An antibody Fv against an XdhC family protein

The target is an XdhC family protein from Paenibacillus, possibly a single domain of it. Its binding site is mostly strand surface, with an adjoining loop and part of a helix. All structures and outcomes here are computed predictions, with no affinity measurements behind them.

Target sequence: MEELIHALDDCRSEHRACVVATIVDVDGSAYRREGARCLIHTDGEVTGILSGGCIEEDLREHAQEVLRTLEPRKLLYDFRIGEDEVWGIGLGCNGAITVWLEPFDPVRAPDAADRICLLYTS

Starting Fv: VH: EVQLVESGGGLVQPGGSLRLSCAASGFTLSGYMMTWVRQAPGKGLEWVSYIWEGFGSIYYADSVKGRFTISRDNSKNTLYLQMNSLRAEDTAVYYCAREDFRRSPHGIDVWGQGTLVTVSS VL: DIQMTQSPSSLSASVGDRVTITCQASQDIDIFLNWYQQKPGKAPKLLIYDATKLHTGVPSRFSGSGSGTDFTFTISSLQPEDIATYYCQQDSYAPETFGQGTKVEIK

Co-folded model of the target and the binder:
């Protein structure tokens, strides 16, 4: 949590964009639970951990789209059955998670960025 | 019993302002994504705005951005929509609604009965 | 914004008929498609969420299918109390968007 807050404050003060990814629903078992967050930076670097490797690569791809459009996105990752089962079991991702991606862009959307920063300072 | 009750609708002139209230009972607002959805007479449903307790907590439809402000008071368990610079096309029934991202079911599972806003000279 | 296109705009059917409504999204929304029933003068009521899952208390004659961009809503045996307008809605992207609605009437 403190790492995330610090990274957001750095992005705001340096006028850099990122994407906030939040787990909003978990069905079954998952590496992290509802409320877990990470930041996906414009260079692809990630601050924080959601899945221990299960979804972070895919999240980076979707984060680029969210930054381009400034539109939030809801994504489903289901690791229980099928081609992802072995991958998910090995990394502790045995359920399904819903992730909310939100743009943070202090240049193109300063009001939204200010609201996000106010949430972590209260 | 879970319930949402809207109030504050009425007749207003173009350029005027209104504040809608939505009182929640039977659940705590802070655990949910709360939304306003409107329906112009004889028309379909249009999403207006939502607020939730995550990062990036507030979003608006382009048609109302800069004119409407969503807020909530968790101590009163009440959602608000401040509507400024009203236009004739804002005439609609305004529904307060609840969406639960953290538990099933997903989707908008609780709706108020709506409050009518009429913008007319 | 994601456009949601429902078909048909209206239909009439007899009690006991199978009714099918389709909804097409302008881009891939995974399974994040919901169906609502709205009776005249009333607020909408959630019937189906995540494309296929019945909301609590909804009769089993209602069902949904699809993923990606193409979705279907079915009433297996139309009842008189099913007269309403039905809406699809995506909640994968903000802003959440609704289809234009399908009015269902009894012949």
């Amino acid at each position: 949590m403190e790492e995330l807050i610090h990274a957001l404050d750095d992005c705001r003060s340096e006028h850099r964009a990122c994407v906030v990814a939040t787990i909003v629903d978990v069905d079954g078992s998952a590496y992290r639970r509802e409320g877990a967050r990470c930041l996906i930076h414009t260079d692809g670097e990630v601050t924080g951990i959601l899945s221990g490797g299960c979804i972070e690569e895919d999240l980076r791809e979707h984060a680029q789209e969210v930054l381009r459009t400034l539109e939030p996105r809801k994504l489903l990752y289901d690791f229980r059955i099928g081609e992802d089962e072995v991958w998910g079991i090995g990394l502790g991702c045995n359920g399904a998670i819903t992730v909310w991606l939100e743009p943070f862009d202090p240049v193109r959307a300063p009001d939204a960025a200010d609201r996000i920063c106010l949430l972590y300072t209260s | 019993e879970v319930q949402l009750v809207e109030s504050g609708g009425g007749l207003v002139q173009p350029g005027g302002s209104l504040r809608l209230s939505c009182a929640a009972s039977g659940f705590t607002l802070s655990g949910y994504m709360m939304t306003w959805v409107r329906q112009a007479p004889g028309k379909g449903l249009e999403w207006v705005s939502y607020i939730w307790e995550g990062f990036g907590s507030i979003y608006y439809a382009d048609s109302v951005k800069g004119r409407f402000t969503i807020s909530r008071d968790n101590s009163k368990n009440t959602l608000y929509l401040q509507m400024n610079s009203l236009r004739a096309e804002d005439t609609a029934v305004y529904y307060c609604a609840r969406e639960d991202f953290r538990r099933s079911p997903h989707g908008i599972d609780v709706w108020g009965q709506g409050t009518l806003v009429t913008v007319s000279s | 914004d994601i456009q949601m296109t429902q078909s048909p705009s209206s239909l009439s059917a007899s009690v006991g008929d199978r009714v099918t409504i389709t909804c097409q999204a302008s881009q891939d929304i995974d399974i994040f498609l919901n169906w609502y029933q709205q009776k005249p003068g009333k607020a909408p009521k959630l019937l189906i969420y995540d494309a296929t899952k019945l909301h609590t208390g909804v009769p089993s004659r209602f069902s949904g299918s699809g993923s990606g961009t193409d979705f279907t809503f079915t009433i297996s045996s139309l009842q008189p109390e099913d007269i309403a307008t039905y809406y699809c809605q995506q909640d994968s992207y903000a802003p959440e968007t609704f289809g234009q609605g399908t009015k269902v009437e009894i012949k």

Binder residues carry the label VH or VL, and unlabelled residues belong to the target. Numbering runs sequentially along each chain, without an antibody numbering scheme.

At the start, the VL loops lie along the stretch from Pro72 to Leu76, while the VH loops reach Val24, Trp100 and Arg115, among others. The starting design is the first running best.

The first mutant is VH p.Tyr50Arg, and predicted binding worsens. VH Tyr50, in CDR-H2, only grazes Pro72 and Trp100, yet with arginine the Fv cannot be placed reliably on the target. A charged chain may sit poorly beside these rings, or the tyrosine may support the binder's own loops.

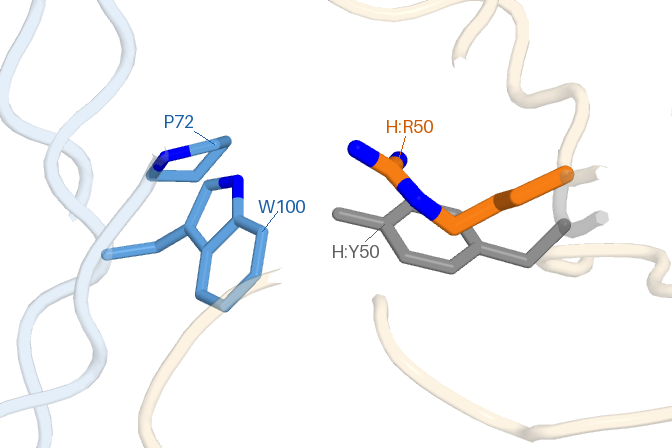
VH p.Tyr50Arg beside Pro72 and Trp100, with the old side chain gray, the new one orange and target residues blue. Only one of the repeated predictions is pictured each time, with dashes for its possible hydrogen bonds; the text counts only contacts that most of the models share.

In mutant VH p.Phe55Thr + VL p.Tyr93Glu, predicted binding is preserved. VH Phe55, in CDR-H2, rests against Leu8, Val20, Arg37 and Ile116; threonine gives these up and hydrogen bonds to Glu102. In CDR-L3, VL Glu93 turns the tyrosine's hydrogen bond with Arg73 into a salt bridge, but approaches the similarly charged Glu71. VL Ser92 also loses a bond to the Lys74 backbone. Gains and losses may cancel, and neither swap is kept.

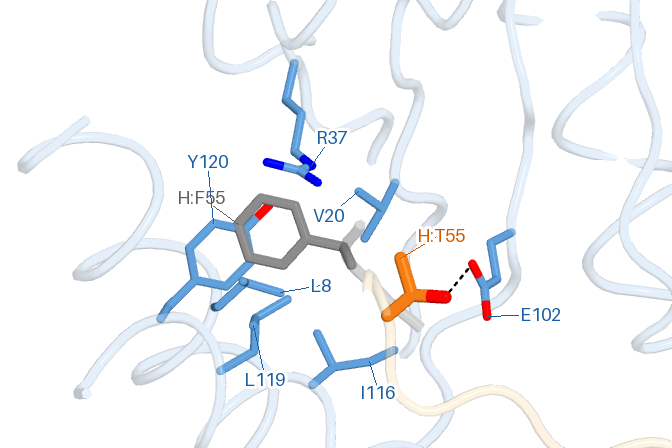
VH p.Phe55Thr, with target residues including Leu8, Val20, Arg37, Glu102 and Ile116.

For binding, VL p.Ala94Tyr presumably makes the Fv superior to the running best. Both residues at this CDR-L3 position touch Pro72 and share a backbone hydrogen bond with it, but tyrosine also reaches Trp100. Covering more surface than alanine may explain the gain, though that need not require a ring. This mutant becomes the running best.

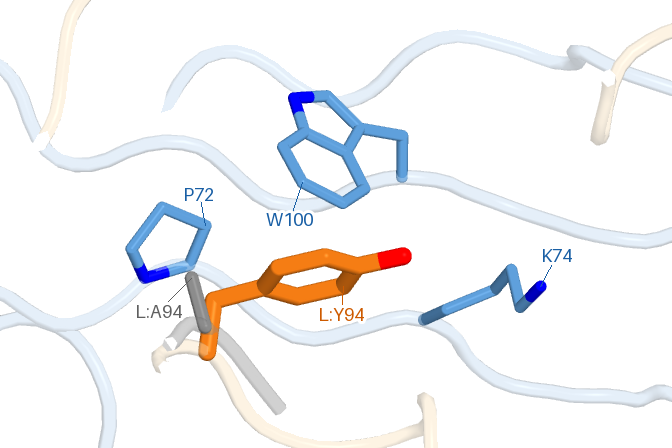
VL p.Ala94Tyr with Pro72, Lys74 and Trp100.

Introduced into the binder, VL p.Asp91Ile compromises the expected affinity. VL Asp91, in CDR-L3, forms a salt bridge with Lys74, and with isoleucine no dependable arrangement of the complex emerges. A hydrocarbon side chain cannot balance the lysine's charge, which probably accounts for the loss.

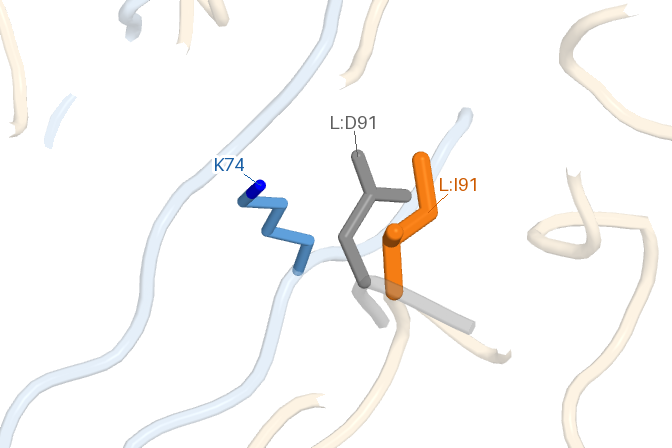
VL p.Asp91Ile next to Lys74.

Prediction places VL p.Phe32Trp + p.Tyr93Asn below the running best. VL Phe32, in CDR-L1, lies across Lys74, Leu75, Leu76 and Thr98. Tryptophan adds a hydrogen bond to the Lys74 backbone but leaves Leu75, while VL Asn93 keeps the tyrosine's contacts with Arg73. VL Asp1 gains a backbone bond to Glu71, and VL Ser92 loses one to Lys74. The larger ring may fit less neatly, but either swap could be responsible.

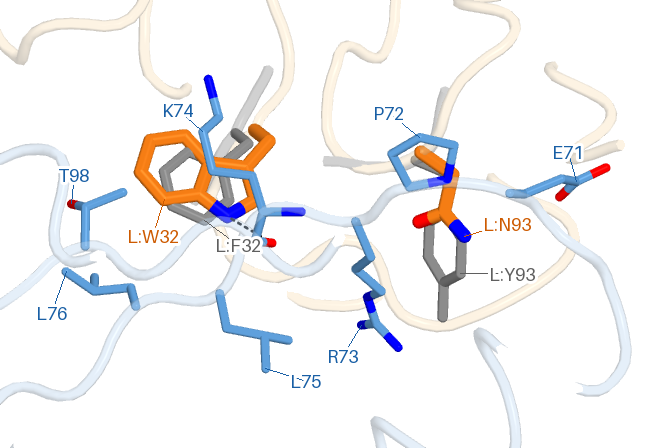
VL p.Phe32Trp + p.Tyr93Asn along Glu71 to Leu76, with Thr98.

Carrying VH p.Gly54Glu + p.Arg102Lys, the modelled complex appears far more stable than the running best. VH position 54, in CDR-H2, only skims Arg37 and Leu119 before and after. In CDR-H3, VH Arg102 sits close to the positive Arg37, whereas lysine settles against Val24. VH Tyr59 gains a hydrogen bond to Glu71, while VH Trp52, VH Phe55 and VH Ile58 lose contacts with Val24, Arg37 and Arg115, respectively. Less repulsion near Arg37 is a plausible cause, although neither swap is tested alone. Both are carried forward.

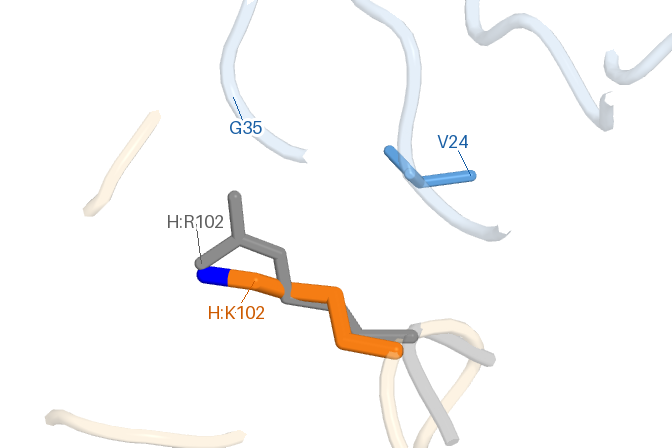
VH p.Arg102Lys with Val24 and Gly35.

With VH p.Phe55Leu, predicted binding holds. In the running best, VH Phe55 now lies on Thr22, Val24 and Trp100, and leucine retains only Trp100. VH Trp52 picks up Val24 and VL Tyr94 regains a backbone bond to Pro72, while VH Lys102 leaves Val24 and hydrogen bonds to Glu71 and Arg115 disappear. The ring seems dispensable, perhaps because neighbours compensate. The running best is unchanged.

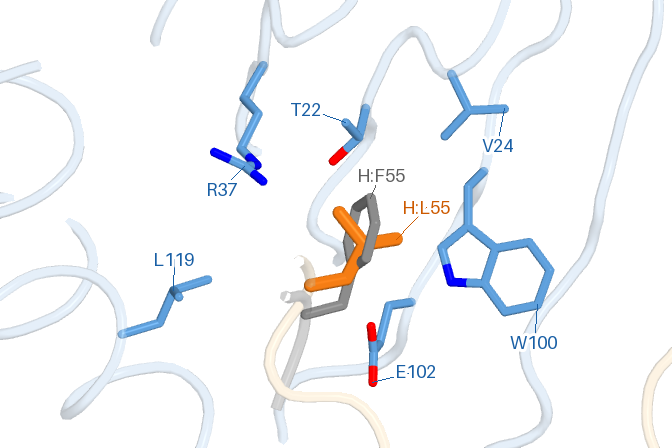
VH p.Phe55Leu among target residues including Thr22, Val24 and Trp100.

Mutant VH p.Phe101Ile likewise has its predicted binding preserved. VH Phe101, in CDR-H3, touches Lys74 and Trp100; isoleucine touches only Lys74. A smaller hydrophobic group apparently suffices, but offers no advantage, so phenylalanine stays.

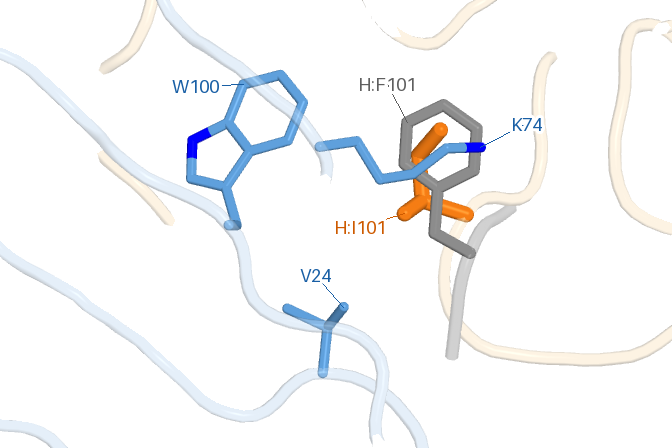
VH p.Phe101Ile with Val24, Lys74 and Trp100.

As a binder, VH p.Phe55Tyr + VL p.Tyr94Glu is presumably far inferior to the running best. VH Tyr55 keeps Thr22 and Val24 but exchanges Trp100 for Arg37. VL Glu94 holds Pro72 and also lets go of Trp100, as does VH Met33 in CDR-H1. VH Tyr59 loses Glu71, and new contacts with Val24 and Arg115 do not compensate. Uncovering Trp100 and bringing an acid near the Glu71 loop may both cost, but the swaps cannot be separated.

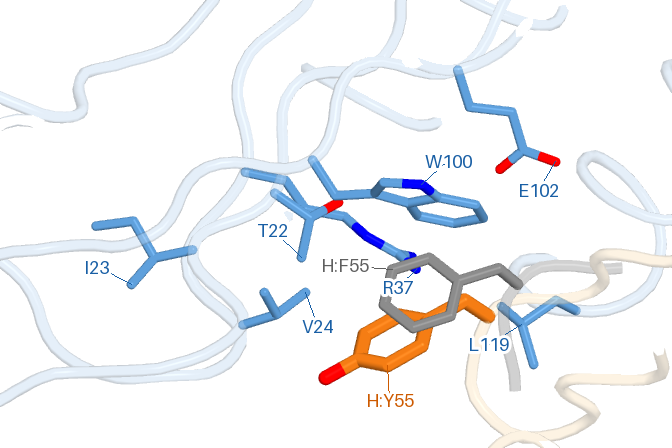
VH p.Phe55Tyr with target residues including Thr22, Val24, Arg37 and Trp100.

The pair VL p.Ser92Ala + p.Tyr93Arg gives a compromised computed affinity. VL Ser92, in CDR-L3, hydrogen bonds to Arg73 and twice to the Lys74 backbone. Alanine, lacking the hydroxyl, keeps only the bond between backbones. VL Arg93 still touches Arg73, but sets a like charge where tyrosine offers a hydrogen bond, and VH Tyr59 loses its bond to Glu71. Both swaps plausibly weaken this polar patch.

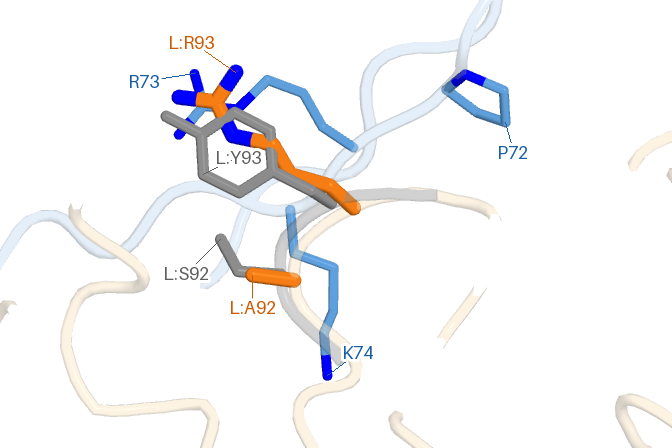
VL p.Ser92Ala + p.Tyr93Arg facing Pro72, Arg73 and Lys74.

Mutant VL p.Asp91Asn + p.Ser92His is predicted to fall below the running best. VL Asn91 loses the salt bridge and scarcely reaches Lys74. VL His92 keeps both bonds to the Lys74 backbone but leans on Arg73 without hydrogen bonding to it. Contacts also shift around Val24, Glu71, Pro72 and Trp100. Together with the isoleucine result, this suggests that the charge of VL Asp91 matters, although histidine may contribute.

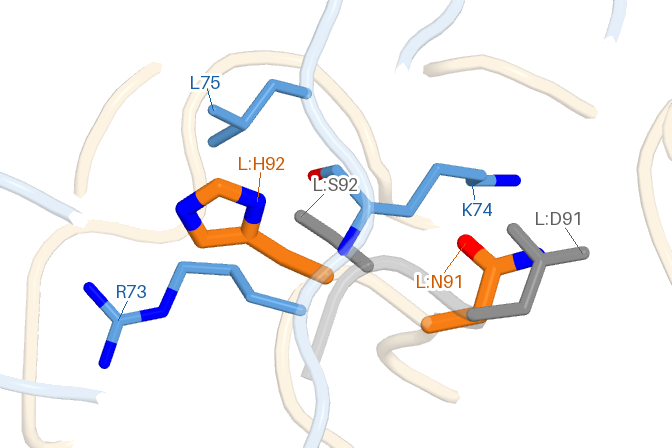
VL p.Asp91Asn + p.Ser92His with Arg73, Lys74 and Leu75.

Carrying VH p.Phe55Leu + VL p.Tyr94Thr, the modelled complex appears more stable than the running best. VH Leu55 again keeps only Trp100, and VH Trp52 gains Val24. VL Thr94 gives up Trp100 but touches Pro72 and makes the backbone bond to it. VH Tyr59 moves from Glu71 to Glu102, making a hydrogen bond there. Since leucine alone is neutral, the gain points to threonine, by itself or with leucine; its compact, branched side chain may let the interface settle better. This becomes the running best.

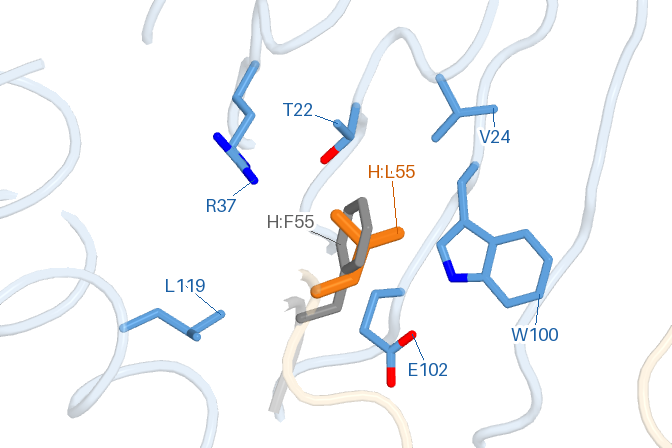
VH p.Phe55Leu with target residues including Val24, Trp100 and Glu102.

For VH p.Asp100Thr + VL p.Thr94Ser, predicted binding worsens. VH position 100, in CDR-H3, has no lasting target contact with either residue. VL Ser94 keeps Pro72 and adds a hydrogen bond to its backbone, and VH Ser104 meets Asp25. However, VH Met33 leaves Trp100, VH Phe101 leaves Lys74, and VH Gly56 loses its backbone bond to Arg115. The missing methyl group or an altered CDR-H3 shape could be the cause.

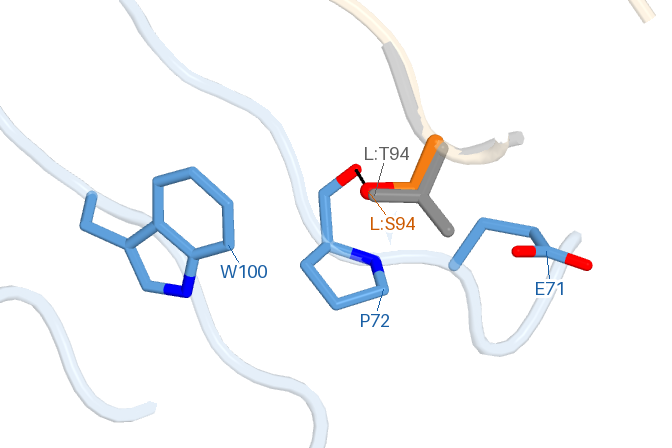
VL p.Thr94Ser with Glu71, Pro72 and Trp100.

In mutant VH p.Asp100Asn + p.Ser104Gly, predicted binding is preserved. Neither CDR-H3 position touches the target consistently, before or after. VH His106 gains a hydrogen bond to Asp25 and VL Asp30 loses one to the Leu76 backbone, perhaps an even trade. Neither swap is kept.

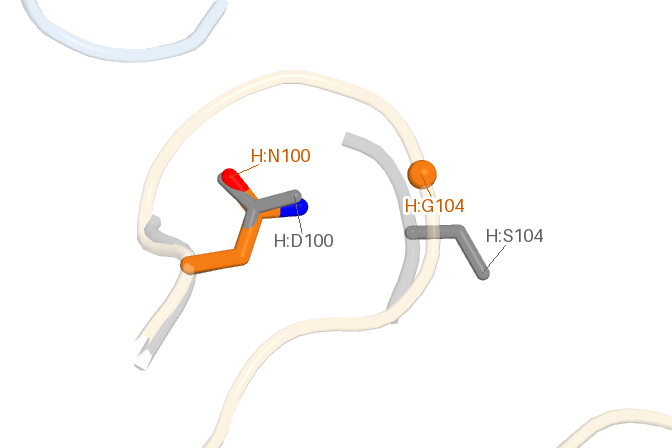
VH p.Asp100Asn + p.Ser104Gly, with no target residue near enough to draw.

The best design overall carries VH p.Gly54Glu + p.Phe55Leu + p.Arg102Lys and VL p.Ala94Thr. It is predicted to bind far better than the start, with a confidently modelled interface.

Final Fv: VH: EVQLVESGGGLVQPGGSLRLSCAASGFTLSGYMMTWVRQAPGKGLEWVSYIWEELGSIYYADSVKGRFTISRDNSKNTLYLQMNSLRAEDTAVYYCAREDFKRSPHGIDVWGQGTLVTVSS VL: DIQMTQSPSSLSASVGDRVTITCQASQDIDIFLNWYQQKPGKAPKLLIYDATKLHTGVPSRFSGSGSGTDFTFTISSLQPEDIATYYCQQDSYTPETFGQGTKVEIK

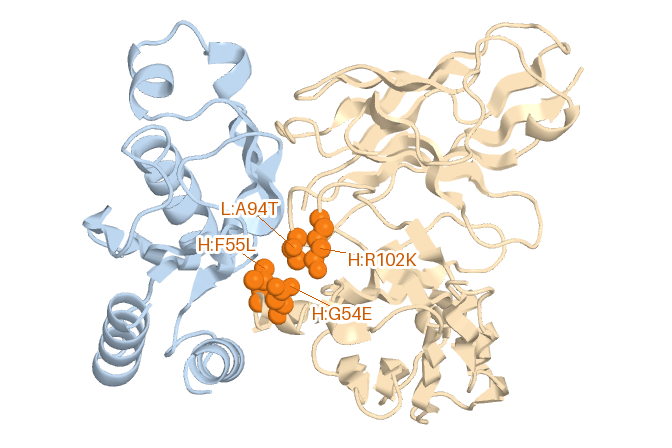
The final complex, with the target pale blue, the binder pale orange and side chains that differ from the start as orange spheres.

The predictions favor a binder that follows the stretch from Pro72 to Leu76 closely: an acid at VL 91 for Lys74, a small hydroxyl at VL 92, a hydrogen bonding partner for Arg73 at VL 93, threonine at VL 94 against Pro72, and phenylalanine at VL 32 over the leucines. Around Trp100 they favor hydrophobic cover from VH Met33, Tyr50, Trp52, Leu55 and Phe101, with some freedom at VH 55 and 101. VH Tyr59 supplies a hydrogen bond to Glu102, and the pairing of VH Glu54 with Lys102 is favored near Arg37.

They argue against arginine at VH 50 and against removing the charge at VL 91. Less certainly, since the evidence comes from paired swaps, they discourage arginine facing Arg37 or Arg73, extra bulk at VL 32, an acid at VL 94, and stripping several contacts from Trp100 at once.